Designing a nanobody against a fungal fatty-acid binding protein domain

The target is a protein from the fungal family Cordycipitaceae that contains a cytosolic fatty-acid binding domain. Its site combines a largely hydrophobic helical patch, strands rich in serine and threonine, and nearby loops.

Target sequence: MSGVGGDPASPNTQASNKRFSSNHFGNIPNAISKKMQDVIIGKYRLSKTENFDAFLAEIGLGYIKRKLAQSTSPEITISRDGDRWTMVTSSALSTSQVSFVLGEDFAEDRQDGVSVTSRVTADENRSNTWTQTQKPGDGKDVTIVREFGDKELKVTSTVNGVTAHRVYVRV

Starting nanobody (VHH): EVQLVESGGGLVQPGGSLRLSCAASGGLSSSDALGWFRQAPGKEREFVAAISWFNGMTAYADSVKGRFTISADNSKNTAYLQMNSLKPEDTAVYYCAKIFNLKVSDWGQGTLVTVSS

Folding the sequences together gives this model.
């Protein structure tokens, strides 16, 4: 007579299979995912800026709009719902919102009135770094690199070799 | 249409203070800001300060940071500009403005501020 006595299947076998079918890290699938989301999701306030007037002039903003934009201290709020990210940028003089899925093109209406095709990608080697491209169709492509840290968001924006740096602090 | 009425301009000595008021007759939306521009003779009209009507965020021109303070009283539909440590360079006609999305949609009539010894 043989009794039925089996331990349940190993949790590692089941977790190992799910490890590669989702964007969770292997044996600690949700903790590392939550840590990466905690680095990105949140609210950020502008702290430092460098060369932003030259960047805006190269984009083509007129003098008045450049002075208004530089007079603001915007806040960025980043949130996620499933695979869809939302960035809301708020200041005293304007509010804008973009919503996107990483790696997918989306239409963006910039505040200078130019409609662009944008795409945001995460760096394969540094998942806390996003690169956004804005393609307006006239050759003045903009590249925006966002480096998310525990306490800061560093933003580097480039058009036609003109580069601005902005640093936001997490609030 | 919103009508904007400024008051509080005048003559003041360098180092003095003035408080400007801008009363709005009509509704302001959650995306509106009230603010101030100024124009000295022979110069372009330039931004001074603004306050977002519902979230209270402020913006200031570099030339006035630390000296000017903008505030709002939503119950009176009024924005205030407290101007301290005034300099002769602050001499201008000050215009209240309603600002939406980096554009002025409405202007006030202007109030003259003269800073002179």
């Amino acid at each position: 007579m043989s009794g039925v006595g089996g331990d349940p299947a190993s949790p590692n076998t089941q977790a190992s299979n799910k490890r590669f079918s989702s964007n969770h890290f292997g044996n600690i699938p949700n903790a590392i995912s939550k840590k990466m989301q905690d680095v990105i999701i949140g609210k950020y306030r502008l702290s430092k800026t460098e060369n932003f007037d030259a960047f805006l002039a190269e984009i083509g903003l007129g003098y008045i709009k450049r002075k208004l934009a530089q007079s603001t201290s915007p806040e960025i709020t980043i949130s996620r719902d499933g695979d869809r990210w939302t960035m809301v940028t708020s200041s005293a003089l304007s509010t804008s919102q973009v919503s996107f899925v990483l790696g997918e093109d989306f239409a963006e209406d910039r505040q200078d009135g130019v409609s662009v095709t944008s795409r945001v990608t995460a760096d394969e080697n540094r998942s806390n770094t996003w690169t956004q491209t804005q393609k307006p169709g006239d050759g003045k492509d903009v590249t925006i690199v966002r480096e998310f840290g525990d306490k800061e968001l560093k933003v580097t924006s480039t058009v036609n070799g003109v580069t601005a740096h902005r640093v936001y602090v997490r609030v | 249409e919103v009508q904007l009425v400024e008051s509080g301009g005048g003559l003041v000595q360098p180092g003095g203070s003035l408080r400007l008021s801008c009363a709005a007759s009509g509704g302001l939306s959650s995306s509106d800001a009230l603010g101030w521009f100024r124009q000295a003779p022979g110069k372009e009209r330039e931004f001074v300060a603004a306050i977002s009507w519902f979230n209270g965020m402020t913006a200031y021109a570099d030339s006035v940071k630390g000296r000017f303070t903008i505030s709002a009283d939503n119950s009176k539909n009024t924005a205030y500009l407290q101007m301290n440590s005034l300099k002769p360079e602050d001499t201008a006609v000050y215009y209240c403005a309603k600002i939406f999305n980096l554009k002025v949609s409405d202007w006030g009539q202007g109030t003259l501020v003269t800073v002179s010894s």

All structures and effects on binding described here are computed predictions, not laboratory measurements. Numbering runs sequentially along each chain, not by an antibody scheme. Every swap is made in the binder and judged against the current lead, initially the starting nanobody.

Problem 1. What does Ala33→Tyr/Ser52→Met/Asn101→Gln, one swap in each CDR, do?

Solution. It is strongly disfavored by the calculation. Originally, Ala33 grazes target Ala92 and Leu93, Ser52 rests on Ala92, and Asn101 shares a backbone hydrogen bond with Leu93. The variant cannot be placed reliably; its larger side chains may crowd this loop.

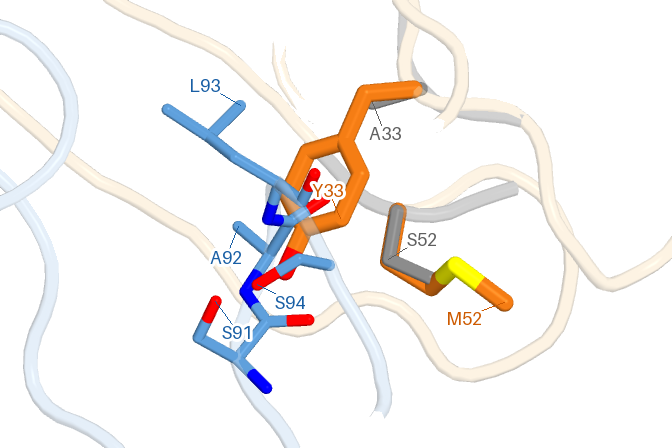
Ala33→Tyr/Ser52→Met overlaid on the earlier pose near target Ala92 and Leu93, with old side chains gray, new ones orange and target residues blue. Only one of the repeated predictions is pictured each time, with dashes for its possible hydrogen bonds; the text follows the consensus of the predictions, so the two can differ.

Problem 2. How does Ile99→Thr in CDR3 fare?

Solution. The variant is predicted to bind more weakly. Isoleucine packs against target Leu93, whereas the smaller, polar threonine hardly reaches it, suggesting that hydrophobic contact matters here.

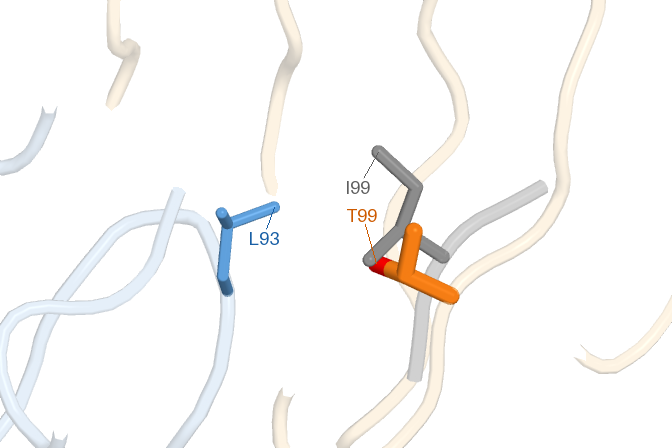
Ile99→Thr beside target Leu93.

Problem 3. What follows from Asn101→Gly/Leu102→Phe in CDR3?

Solution. The pair is computed to be favorable and gives the new lead. Gly101 keeps the backbone bond to target Leu93. Position 102 leaves target Leu68 and Leu93 for Gly3, Leu61, Lys65, Ala69, Gln111 and Asp112, while binder Ser52 gains a backbone bond to target Ala92. Flexible glycine may help seat the ring, but the two effects cannot be separated.

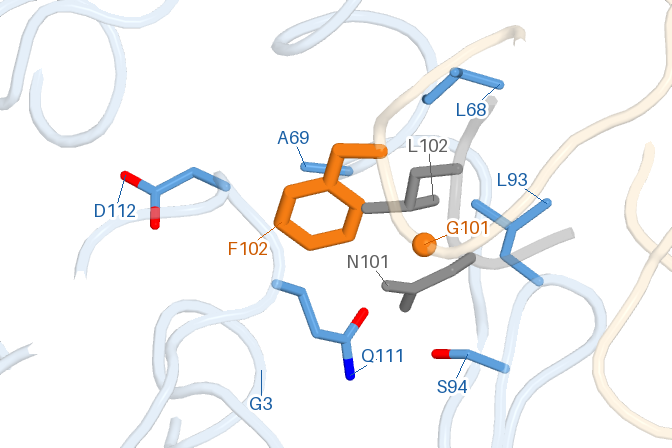
Asn101→Gly/Leu102→Phe among target Ala69, Leu93, Gln111 and Asp112.

Problem 4. What about Gly101→Gln/Phe102→Tyr/Val104→Asn?

Solution. These swaps are expected to hurt greatly, and no dependable pose emerges. All three add polarity to CDR3, where Phe102 meets target Leu61 and Ala69 and Val104 brushes target Ile64 and Leu68. Burying polar groups there may be costly.

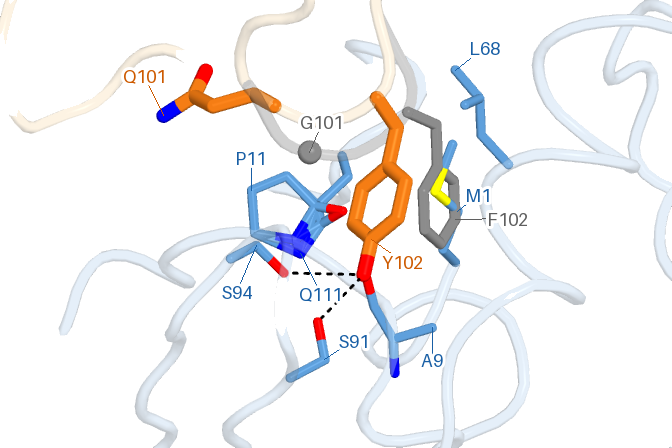
Gly101→Gln/Phe102→Tyr with target Leu68, Ser94 and Gln111.

Problem 5. How does Ile99→Phe/Phe100→Asn/Gly101→Leu compare?

Solution. The calculation disfavors it. Phe99 retains target Leu93 but loses Leu68, and position 100 remains peripheral. Leu101 trades the backbone bond for packing against target Met1, Leu93 and Gln111. Binder Phe102 loses target Lys65 and Ala69, so the loop may sit less well.

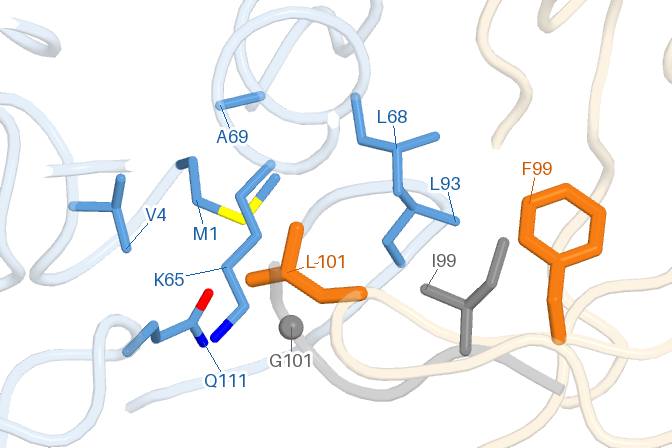
Ile99→Phe/Gly101→Leu near target Leu68, Leu93 and Gln111.

Problem 6. What is the effect of Ser31→Arg/Asn55→Gln/Phe102→Trp?

Solution. This design is predicted to bind more tightly and becomes the current lead. In CDR1, Arg31 replaces a faint contact with target Leu93 by packing and a backbone bond to Thr95. Gln55 in CDR2 only skims the target.

Trp102 gives up target Gly3 and Lys65, adds Phe52, Leu56 and Leu68, and bonds to the Gln111 backbone. The larger indole plausibly fills a hydrophobic pocket better, although no swap is tested alone.

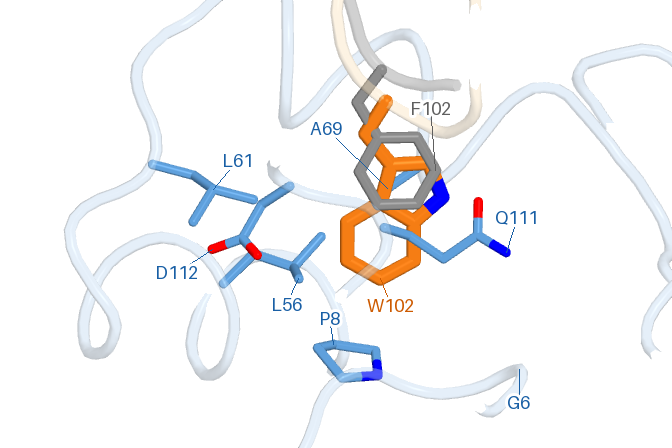
Phe102→Trp among target Leu56, Leu61, Ala69 and Gln111.

Problem 7. Does Phe100→Tyr/Gly101→Ser change the prediction?

Solution. It is computed to be highly unfavorable. Phe100 lies against target Ser94, but tyrosine finds no stable contact. Ser101 loses glycine's hydrogen bonds to target Leu93 and Ser94, and binder Arg31 leaves target Thr95. The loop may need a backbone shape that glycine adopts most easily.

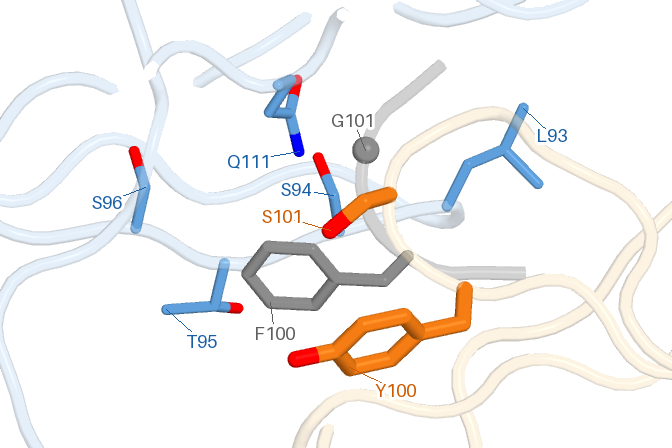
Phe100→Tyr/Gly101→Ser beside target Leu93 through Ser96.

Problem 8. What happens with Ser52→Ala/Met57→Gly/Trp102→Leu?

Solution. Much weaker binding is predicted, and the pose shifts. In CDR2, Ala52 loses the backbone bond to target Ala92, and Gly57 loses methionine's packing on target Ser90 and Ser91. Leu102 keeps the bond to target Gln111 but misses Phe52, Leu56 and Leu61. Shrinking these side chains probably loosens both regions.

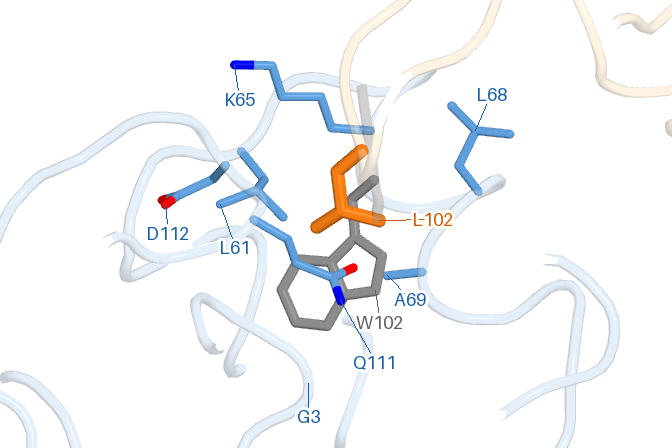
Trp102→Leu with target Leu61, Leu68, Ala69 and Gln111.

Problem 9. How does Ala50→Gly in CDR2 fare?

Solution. The swap is expected to hurt. Both residues only graze target Ala92 and Leu93, and binder Phe47 even gains contact with Leu93, so the contacts do not explain the result.

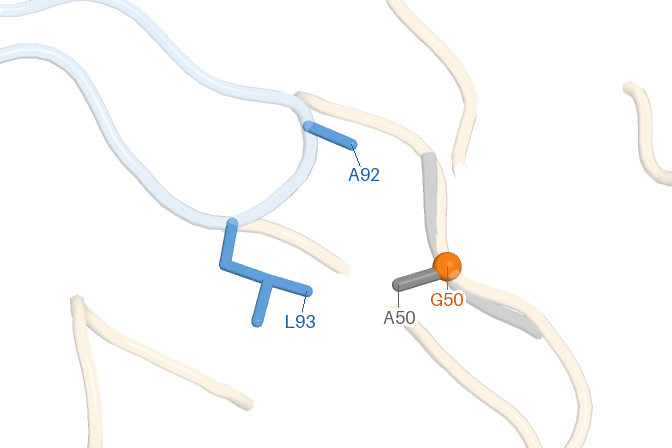
Ala50→Gly near target Ala92 and Leu93.

Problem 10. What does Arg31→Trp/Phe100→Leu do?

Solution. The calculation strongly disfavors the pair. Trp31 still touches target Thr95 but lacks the backbone bond, and Leu100 loses the packing on target Ser94. Binder Gly101 also loses its bond to Ser94, and Trp102 parts from target Phe52. Packing alone apparently cannot replace the hydrogen bonds along this strand.

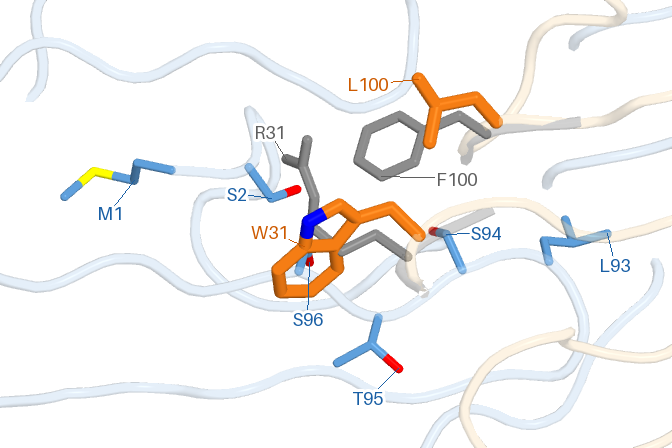
Arg31→Trp/Phe100→Leu alongside target Leu93 through Ser96.

Problem 11. What about Arg31→Thr/Met57→Gly?

Solution. It is computed to be unfavorable. Thr31 loses hold of target Thr95, Gly57 no longer covers target Ser90 and Ser91, and binder Ser52 releases target Ala92. New contacts from binder Ala50 and Ala59 to target Leu93 seem not to compensate.

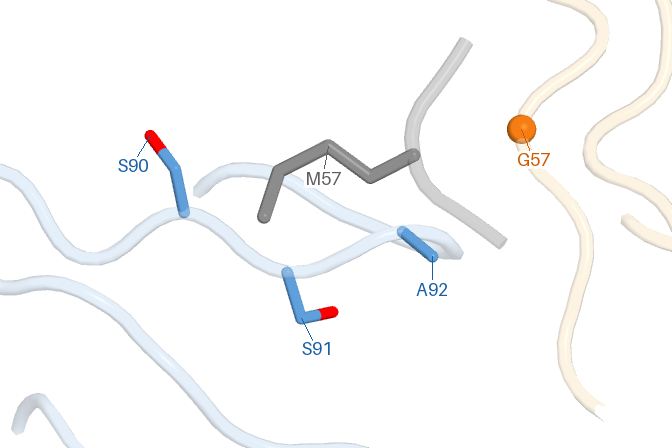
Met57→Gly beside target Ser90, Ser91 and Ala92.

Problem 12. What is the effect of Ala33→Gly in CDR1?

Solution. It is favored by the calculation and is carried forward in the lead. Alanine packs against target Leu93, whereas glycine forms a backbone hydrogen bond with it, probably because removing the methyl lets the chains approach. Binder Lys103 gains target Gly113, though some contacts go, including Gly101's bond to target Leu93.

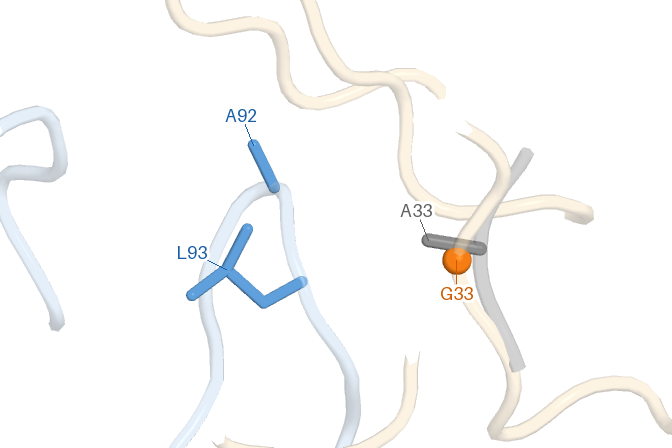
Ala33→Gly next to target Ala92 and Leu93.

Problem 13. How does Ile99→Leu compare?

Solution. Predicted binding is essentially unchanged, so the lead keeps Ile99. Both isomers contact target Leu68 and Leu93, suggesting that size and hydrophobicity matter more here than branching.

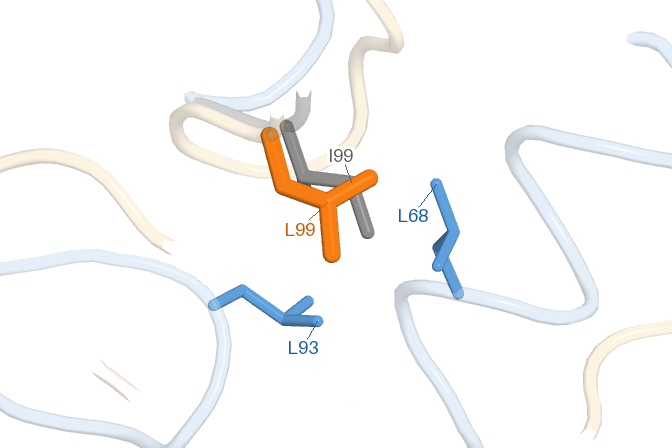
Ile99→Leu with target Leu68 and Leu93.

Problem 14. What follows from Gly33→Met/Ile99→Leu/Val104→Asn?

Solution. The set is expected to hurt badly, and its pose is uncertain. Since Leu99 is tolerated alone, suspicion falls on the others. Methionine may block Gly33's close approach to target Leu93, while asparagine puts an amide where valine brushes target Leu68.

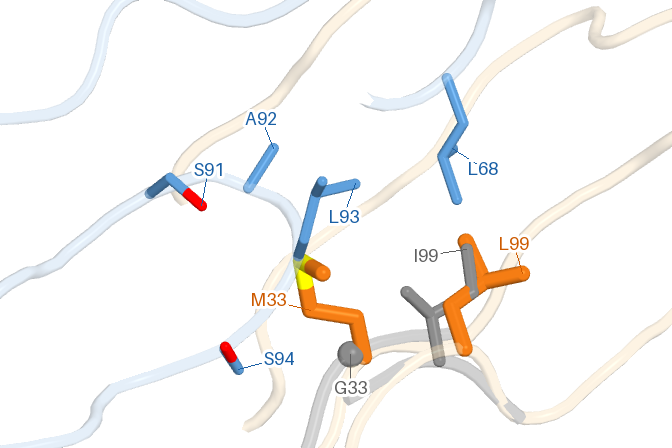
Gly33→Met/Ile99→Leu overlaid on the earlier pose near target Leu68, Ala92 and Leu93.

Problem 15. What does Ser52→Pro do?

Solution. The variant is predicted to bind far more weakly. Proline still rests on target Ala92 but loses the backbone bond, plausibly because it has no amide hydrogen and constrains the chain. The bonds from binder Arg31 and Gly33 to target Thr95 and Leu93 also disappear.

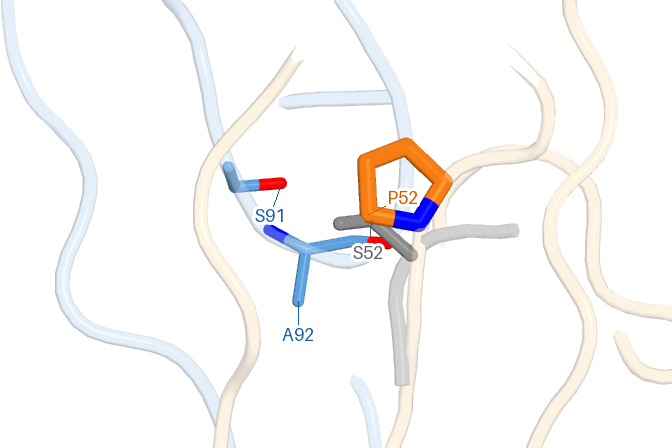
Ser52→Pro beside target Ser91 and Ala92.

Problem 16. How does Gly101→Asn/Trp102→Leu fare?

Solution. Restoring these starting residues is computed to be very unfavorable, and the binder shifts. Asn101 loses the bond to target Ser94. Leu102 leaves target Phe52, Leu56, Leu61 and Gln111, lying instead by Leu68, Leu93 and Ser94. CDR1 loses its backbone bonds too, suggesting that CDR3 helps position it.

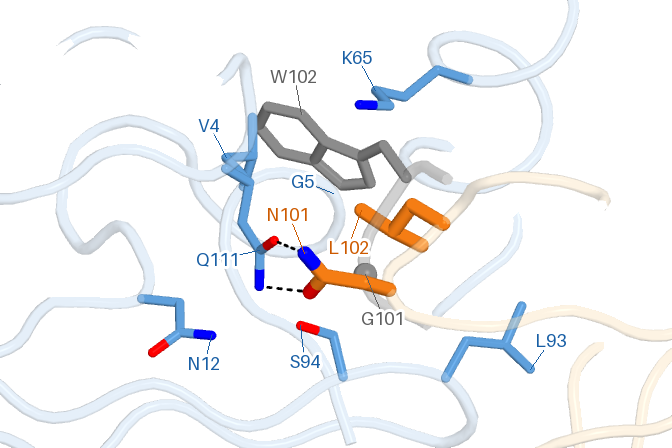
Gly101→Asn/Trp102→Leu near target Leu93, Ser94 and Gln111.

The best design comes from trial 12 and carries Ser31→Arg/Ala33→Gly/Asn55→Gln/Asn101→Gly/Leu102→Trp. The calculation strongly favors it over the start and models its interface confidently.

Final sequence: EVQLVESGGGLVQPGGSLRLSCAASGGLSSRDGLGWFRQAPGKEREFVAAISWFQGMTAYADSVKGRFTISADNSKNTAYLQMNSLKPEDTAVYYCAKIFGWKVSDWGQGTLVTVSS

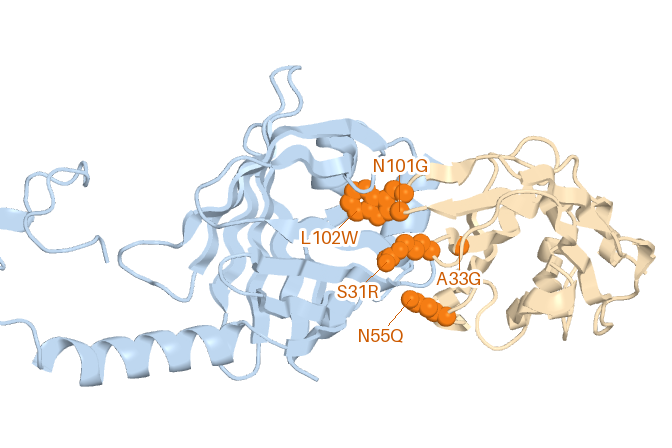
The final complex, with the target pale blue, the binder pale orange and side chains that differ from the start as orange spheres.

The predictions favor a large aromatic at binder position 102, with tryptophan reaching target Phe52, Leu56 and Leu61. They also favor backbone hydrogen bonds from binder Ser52, Gly33, Gly101 and Arg31 to target Ala92, Leu93, Ser94 and Thr95, respectively. Around these, they prefer isoleucine or leucine at 99 against target Leu68 and Leu93, and Phe100 and Met57 over the target's strands. Framework Phe37 and Phe47 cover the helical patch but are never varied.

The predictions argue against proline at 52, threonine at 99 and glycine at 50. Combined swaps also warn, less directly, against bulk at 33, any side chain at 101, trimming Met57 or Trp102, and replacing Arg31 or Phe100.